# Fitting a helical minibinder to a DUF1659 domain

A phenylalanine on a β-strand was the most distinctive residue of the site on this target, a DUF1659 domain-containing protein from Bacillota. Its ring lay beside a helix rich in aliphatic side chains, with polar loops around the edge. All structures and effects on binding described here were computed from models of the complex, and none was measured.

Target sequence: MANSTLTDSSLRLEFGKGTEQGSEKQLITSKSFHNVKTTATSDQLYAIAQAVASLQKLPLLTIERKDSSKIVEA

Starting binder, 89 residues: MSARDRRLARIARREMKKILRPMLKALRRAASSVKRVIRLVRKNKRRADRVVRRLAKRMSSAKAEDALADAIEDVNDRFIQSIFNAIGQ

Predicted structure:
Amino acid sequence: MANSTLTDSSLRLEFGKGTEQGSEKQLITSKSFHNVKTTATSDQLYAIAQAVASLQKLPLLTIERKDSSKIVEA
Amino acid sequence: MSARDRRLARIARREMKKILRPMLKALRRAASSVKRVIRLVRKNKRRADRVVRRLAKRMSSAKAEDALADAIEDVNDRFIQSIFNAIGQ
């Protein structure tokens, strides 16, 4: 039997740069934050991400959490 | 510390303070430890002071002021990173 243990979380915030001239493609810039506490809840992460977004000129489009897990034999 | 260094430090503290109020509001909603937040704020202030000294040492006054906003944005990003490292404790 194998168990999965969450070992790392990171957060990526994507901000809109508008569209390229003559294009419908949304241009994106991002800020990434690593070593996020694995016990942090989505509500906690959202509140902090909104505080970060409040200082940006560009609109916050996406908040993405990336998780890594280790799979080991139990 | 020269008058130039004091002016740069004043500007840096003003830019750094822009993140403090929204972040403190967010941290109250997240029920984070006040002591840890205060420690991280003090660490960020020390980091900003080091950036000011580095710029004043390596650049003319005009170049240092031009570079300061980007450098403090980087300092503040490291502060935000520290908050994400600590949230949930």

At the start, binder helix 1 ran along the target's helix, with Ile19, Pro22, Met23, Ala26, Leu27 and Ala30 covering a strip from target Gln44 to Leu55. From binder helix 3, Ile80, Gln81 and Phe84 met target Phe33, while the binder's Glu73 and Asp77 formed salt bridges with target Lys31. Each round altered the working design, meaning the best design found up to that point.

## Round 1: Ile19Val/Ile87Val

Ile19Val/Ile87Val seemed to leave predicted affinity where it was. Each substitution removed one carbon from a branched, nonpolar side chain. Binder Val19 still reached target Leu55, and Val87 still rested against target Gln44 and Ile48, which probably explained the tolerance despite some rearranged contacts along helix 1. The starting sequence remained the working design.

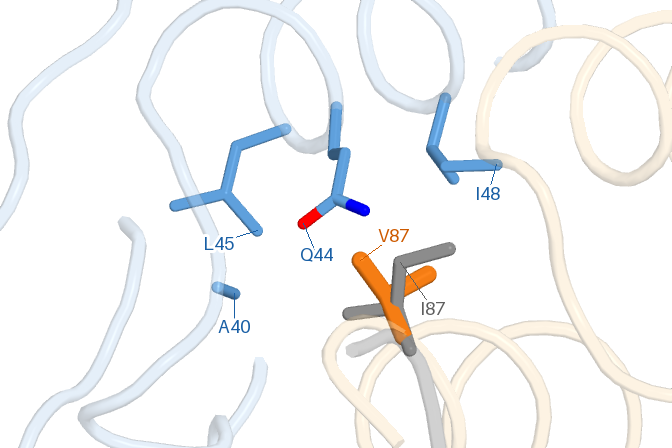
Ile87Val, with the old side chain in gray, the new one in orange, and target Ala40, Gln44, Leu45 and Ile48 in blue. Here and below, any dashes link polar atoms that lie close in one sampled model; the text goes by what most predictions agree on, which may be fewer bonds.

## Round 2: Ala26Met/Phe84Arg

The Ala26Met/Phe84Arg variant was predicted to perform far worse than the working design. Binder Phe84 had occupied a pocket lined by target Leu11, Phe33, Val36, Leu45 and Ile48, and Ala26 had sat against target Ala47 and Ile48. The variant could not be placed reliably. Burying arginine's charge was a likely cost, although the larger methionine might also have crowded the target's helix.

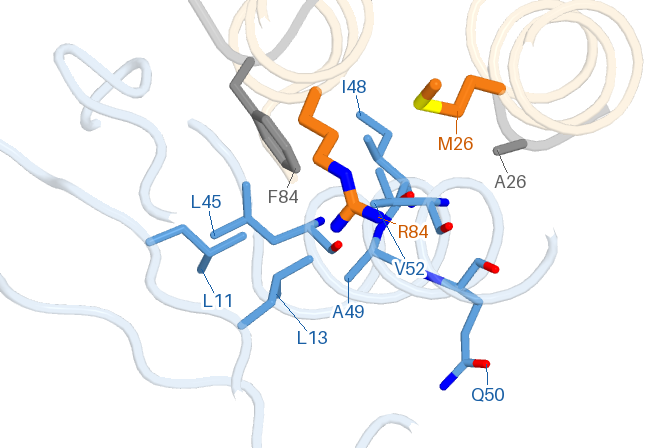
Ala26Met/Phe84Arg laid onto the earlier pose, near target Leu11, Leu45, Ile48 and Val52.

## Round 3: Asn85Tyr/Ile87Asp

When Asn85Tyr/Ile87Asp went into the binder, predicted affinity fell. Binder Asn85 had touched target Asn35, and Ile87, in the loop after helix 3, had covered target Gln44 and Ile48. No dependable pose emerged. Aspartate would cover a nonpolar side chain poorly, but its effect could not be separated from the tyrosine's.

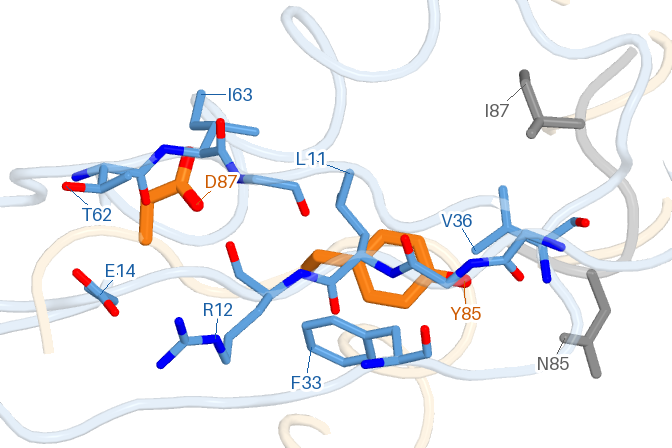
Asn85Tyr/Ile87Asp superimposed on the earlier pose, with target residues including Leu11, Phe33 and Val36.

## Round 4: Leu27Gly/Phe84Lys

Leu27Gly/Phe84Lys greatly weakened computed affinity, and the binder's position became uncertain. Glycine removed the helix 1 side chain that had leaned on target Ile48, and it generally destabilizes helices. Lysine put a charge where the ring had filled the nonpolar pocket. Either change could have caused the loss.

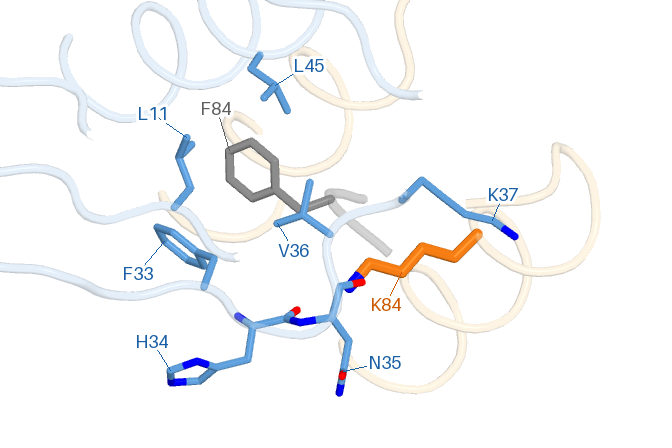
Phe84Lys laid onto the earlier pose, near target Leu11, Phe33, Val36 and Leu45.

## Round 5: Phe84Glu/Ala86Asp

With Phe84Glu/Ala86Asp, binding was expected to be severely compromised. Binder Ala86 had only grazed target Lys37, and although an acid might have paired with that lysine, no convincing complex resulted. Position 84 had now fared badly with either charge, suggesting that the trouble lay in stripping water from a charged group.

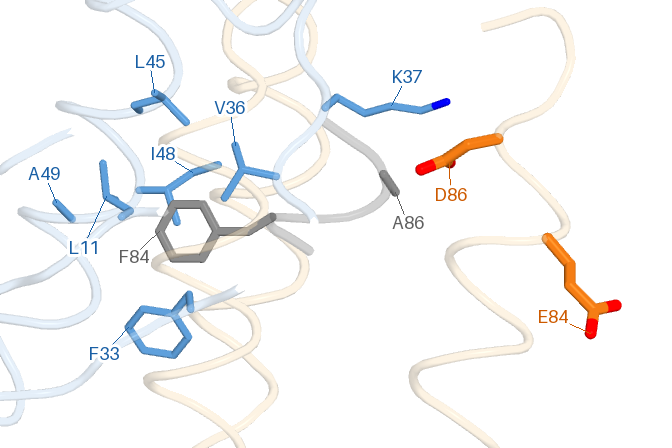
Phe84Glu/Ala86Asp overlaid on the earlier pose, with target Leu11, Phe33, Lys37 and Ile48.

## Round 6: Ile80Arg/Ile83Lys

Ile80Arg/Ile83Lys appeared to leave predicted affinity much lower. On helix 3, Ile80 had lain against target Phe33 and Val52, and Ile83 against target Ile48. The variant had no trustworthy pose. Long, charged side chains presumably suited this oily surface poorly, though the share of each was unknown.

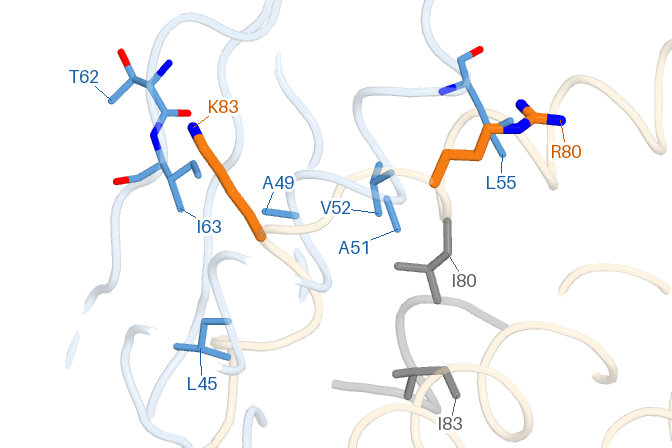
Ile80Arg/Ile83Lys laid onto the earlier pose, near target Leu45, Ala51, Val52 and Leu55.

## Round 7: Phe84His/Ala86Gln

In the models, Phe84His/Ala86Gln performed far worse than the working design and found no well-defined position. Histidine kept a flat ring at position 84, but a smaller and more polar one. Because Ala86 had made so little contact, a poor match between histidine and the pocket was the likelier explanation. The starting design still stood.

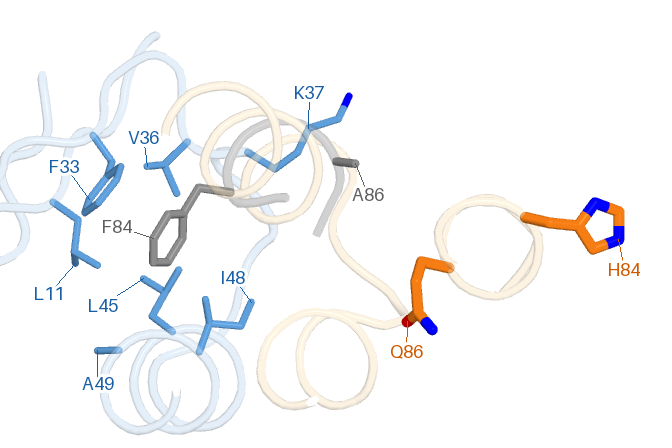
Phe84His/Ala86Gln superimposed on the earlier pose, with target Leu11, Phe33, Lys37 and Leu45.

## Round 8: Val41Ile/Asn44Tyr

When Val41Ile/Asn44Tyr was introduced, predicted affinity rose. Both positions lay on binder helix 2, and neither touched the target consistently before or after. Elsewhere, binder Phe84 lost contact with target Val36. The contacts did not explain the gain, although isoleucine and tyrosine generally suit a helix better than the residues they replaced. Both substitutions entered the working design.

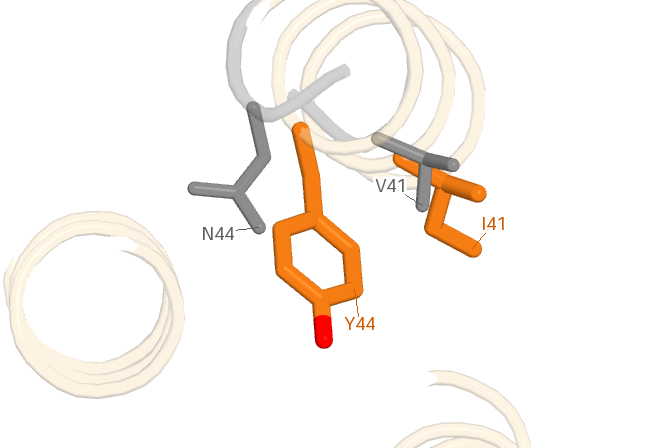
Val41Ile/Asn44Tyr, with no target residue close enough to be drawn.

## Round 9: Lys18Phe/Glu65Lys

Lys18Phe/Glu65Lys greatly improved predicted affinity, and both substitutions were carried forward. Lys18, on helix 1, had brushed target Leu55, whereas Phe18 made no lasting contact. Position 65, on helix 3, had none in either form.

The binder as a whole, however, shifted. Its Ile19, Pro22 and Met23 lost their respective contacts with target Leu55, Ala51 and Ile48, and helix 2 moved in. Binder Val34 and Val37 now met target Ile48, while the previously introduced Ile41 and Tyr44 reached target Leu55. Binder Phe84 stayed in its pocket, touching target Leu11, Phe33, Leu45, Ile48, Ala49 and Val52. The substitutions probably acted indirectly by favoring this arrangement, but neither could be credited alone.

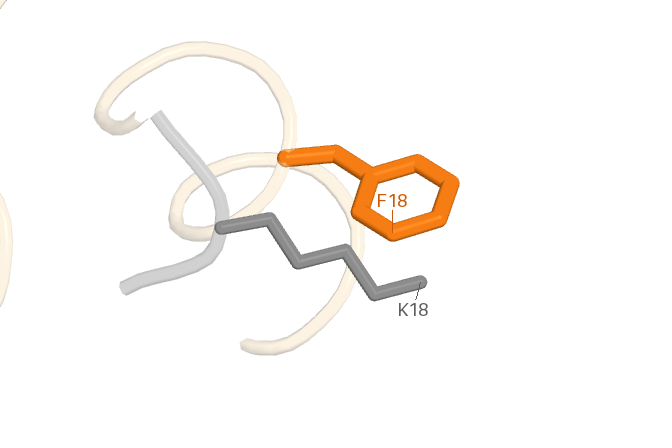
Lys18Phe with the old binder laid onto the new pose and no target residue near enough to draw.

## Round 10: Phe84Met/Gly88Tyr

With Phe84Met/Gly88Tyr, binding was predicted to suffer badly. Binder Met84 retained only target Phe33 from the pocket. Gly88 had skimmed the target's loop around Lys37, whereas Tyr88 lay against target Asn35. Binder Ile41 also lost target Val52. Flexible methionine may have filled the pocket less well than a ring, or the bulky tyrosine may have pulled the helix end away.

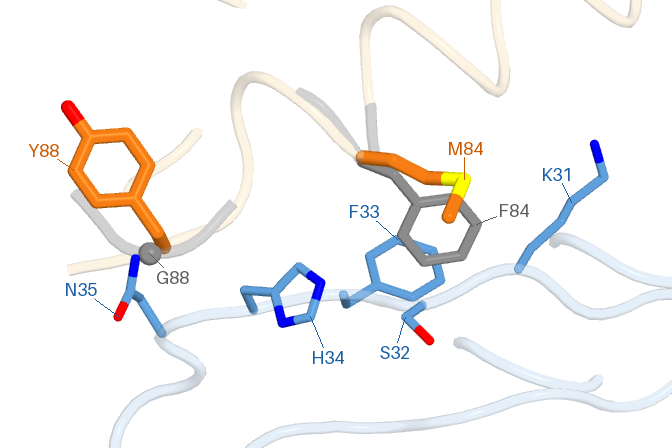
Phe84Met/Gly88Tyr beside target Lys31 through Asn35, with the old binder laid onto the new pose.

## Round 11: Val37Trp/Ile87Asp

Val37Trp/Ile87Asp seemed to leave computed affinity far lower. Binder Trp37 kept the valine's contact with target Ile48. Asp87 abandoned target Gln44 and Ile48 for a salt bridge with target Lys37, and binder Phe84 lost target Leu45 and Ala49. The new charge pair apparently could not repay the lost nonpolar packing, which tryptophan's bulk may also have disturbed.

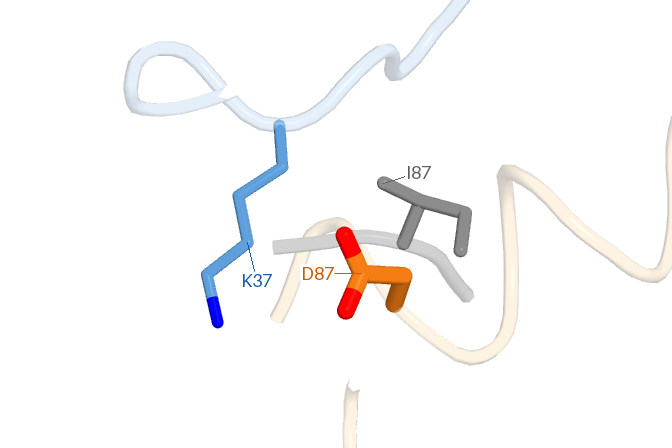
Ile87Asp and target Lys37, with the old binder laid onto the new pose.

## Round 12: Lys45Thr/Ile87Asp

The Lys45Thr/Ile87Asp variant performed far worse than the working design in the predictions. On helix 2, Thr45 preserved the lysine's contacts with target Ser54 and Leu55, but Asp87 held no steady contact. Binder Asp77 also lost its hydrogen bond to target Gln56. Aspartate at 87 had now accompanied losses with three different partners, whereas valine had been tolerated, suggesting a need for a nonpolar side chain there.

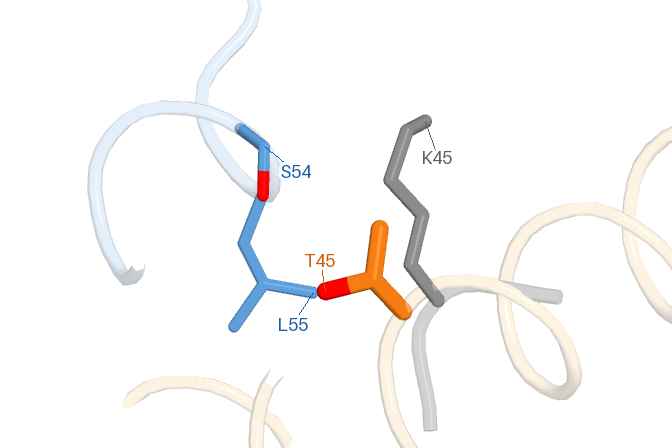
Lys45Thr beside target Ser54 and Leu55.

## Round 13: Ala71Ile/Phe84Leu

When Ala71Ile/Phe84Leu was put into the binder, predicted affinity fell steeply. Position 71 stayed out of steady contact. Leu84 kept target Leu11 and Phe33, adding target Val36 and a backbone hydrogen bond with target Lys37, but it lost the pocket's helical wall, from target Leu45 to Val52. Binder Asp77 lost its bond to target Gln56, and Gln81 its packing against target His34. Leucine may have been too small to span the pocket.

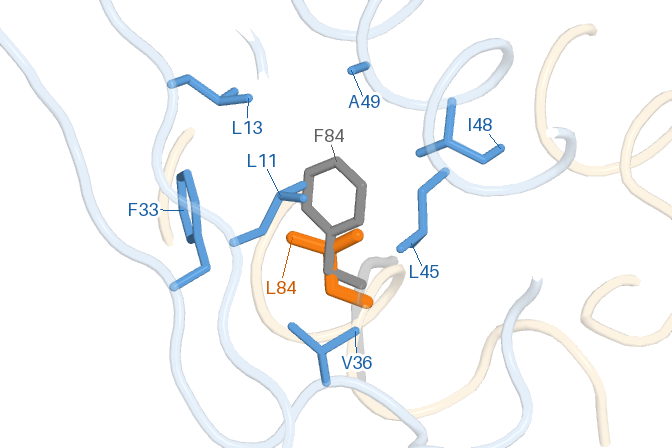
Phe84Leu among target Leu11, Phe33, Val36, Leu45 and Ile48.

## Round 14: Asn76Ala/Phe84Leu

Asn76Ala/Phe84Leu left predicted affinity essentially as it was. Leu84 again touched target Leu11 and Phe33 without reaching the helical wall. On helix 3, Ala76 settled against target Leu55, which the asparagine had scarcely reached, and binder Asp66 gained a salt bridge with target Lys57. These additions may have offset the smaller side chain at 84, so the ring was not indispensable in every setting. The working design was unchanged.

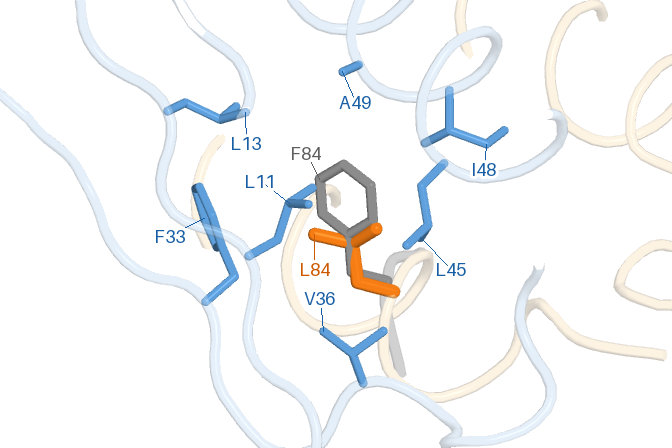
Phe84Leu with target Leu11, Leu13, Phe33 and Ile48.

## Round 15: Tyr44Phe/Phe84Leu

With Tyr44Phe/Phe84Leu, binding was expected to be compromised. Binder Phe44 lay against target Leu55 as the tyrosine had, so that contact did not need the hydroxyl. Leu84 behaved as in round 13, and the same contacts with target Gln56 and His34 disappeared. Leucine was thus the likelier cause, here without the possible compensation seen alongside Ala76.

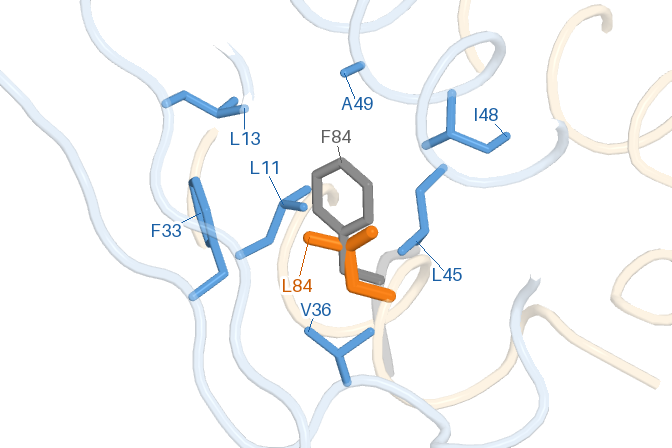
Phe84Leu near target Leu11, Phe33, Val36 and Ala49.

## Round 16: Phe84Met/Gly88His

Phe84Met/Gly88His appeared to leave modelled affinity far lower. The pose shifted, and Met84 lay along target Lys31, Ser32 and Phe33 instead of filling the pocket. His88 made a backbone hydrogen bond to target Asn35, while binder Glu73 lost its salt bridge with target Lys31. As in round 10, methionine came with a larger residue at 88, so either could have displaced the helix.

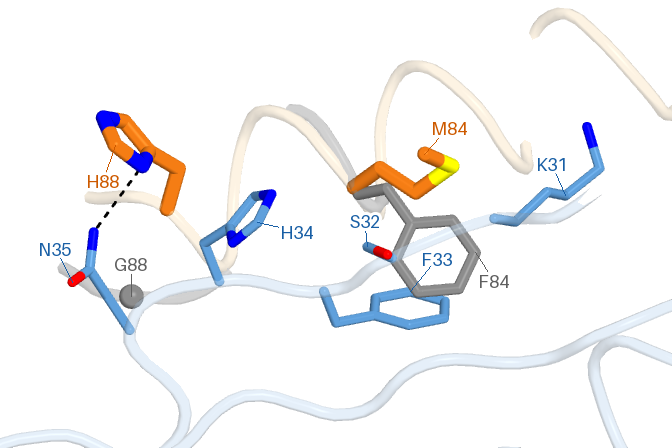
Phe84Met/Gly88His beside target Lys31 through Asn35, with the old binder superimposed on the new pose.

## Round 17: Lys65Arg/Asn76Ala

The Lys65Arg/Asn76Ala variant was predicted to perform on par with the working design and was not adopted. Arg65 conserved the positive charge and, like the lysine, had no persistent target contact. Ala76 again met target Leu55, and binder Asp66 paired with target Lys57, but Gln81 lost its packing against target His34. With Phe84 present, these peripheral changes brought no clear net benefit.

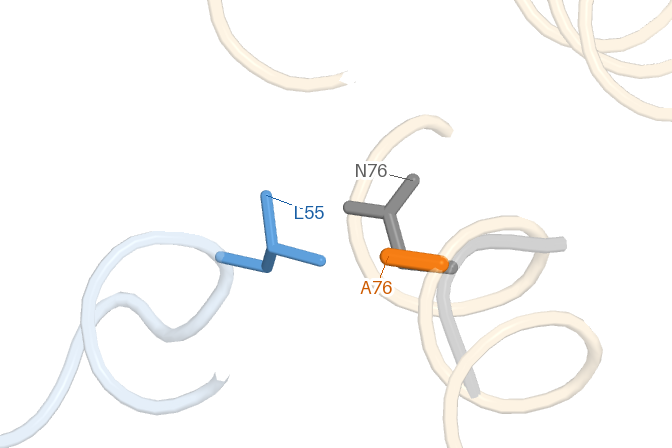
Asn76Ala beside target Leu55.

## Round 18: Lys43Glu/Ala69Glu

When Lys43Glu/Ala69Glu was introduced, predicted affinity held. Position 43, on helix 2, had no regular contact with either charge. On helix 3, Glu69 reached target Lys57, which the alanine had not, and binder Asp66 formed a salt bridge to the same lysine. Water competes well for exposed charges, which may explain why this added so little. Neither substitution was kept.

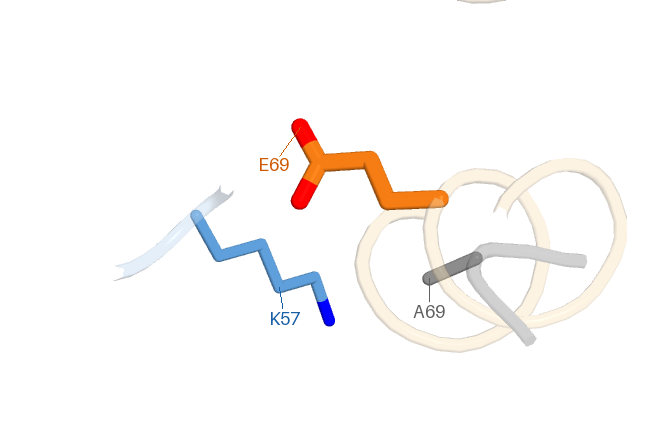
Ala69Glu beside target Lys57.

## The final design: Lys18Phe/Val41Ile/Asn44Tyr/Glu65Lys

The best design overall came from round 9 and included the substitutions of round 8. It was predicted to bind far better than the start, through a confidently modelled interface.

Final sequence: MSARDRRLARIARREMKFILRPMLKALRRAASSVKRVIRLIRKYKRRADRVVRRLAKRMSSAKAKDALADAIEDVNDRFIQSIFNAIGQ

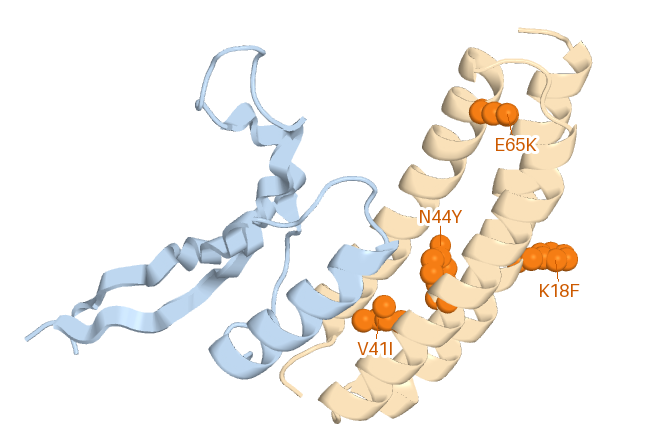
The final complex, with the target in pale blue, the binder in pale orange and the side chains changed from the start as orange spheres.

## What the target wanted from a binder

The predictions favored nonpolar cover for the target's helix from Gln44 to Leu55. Binder helix 2 supplied it through aliphatic Val34, Val37, Ile38 and Ile41, the ring of Tyr44 and the long side chain of Lys45. This arrangement appeared once Phe18 and Lys65 were added, although neither held the target directly.

On helix 3, the models preferred phenylalanine at 84, spanning the pocket between the target's strands and helix, with branched nonpolar residues at 80 and at loop position 87. Leucine at 84 kept pace only alongside Ala76. Polar contacts belonged at the rim, where acidic Glu73 and Asp77 faced target Lys31 and binder Gln81 hydrogen-bonded to the backbone of target His34.

The predictions disfavored variants with a charge or histidine at 84, positive charges at 80 and 83, aspartate at 87, or methionine at 84 combined with a bulky residue at 88. Extra salt bridges to target Lys57 offered no evident advantage. Because every substitution came in a pair, these preferences for individual positions remained inferences.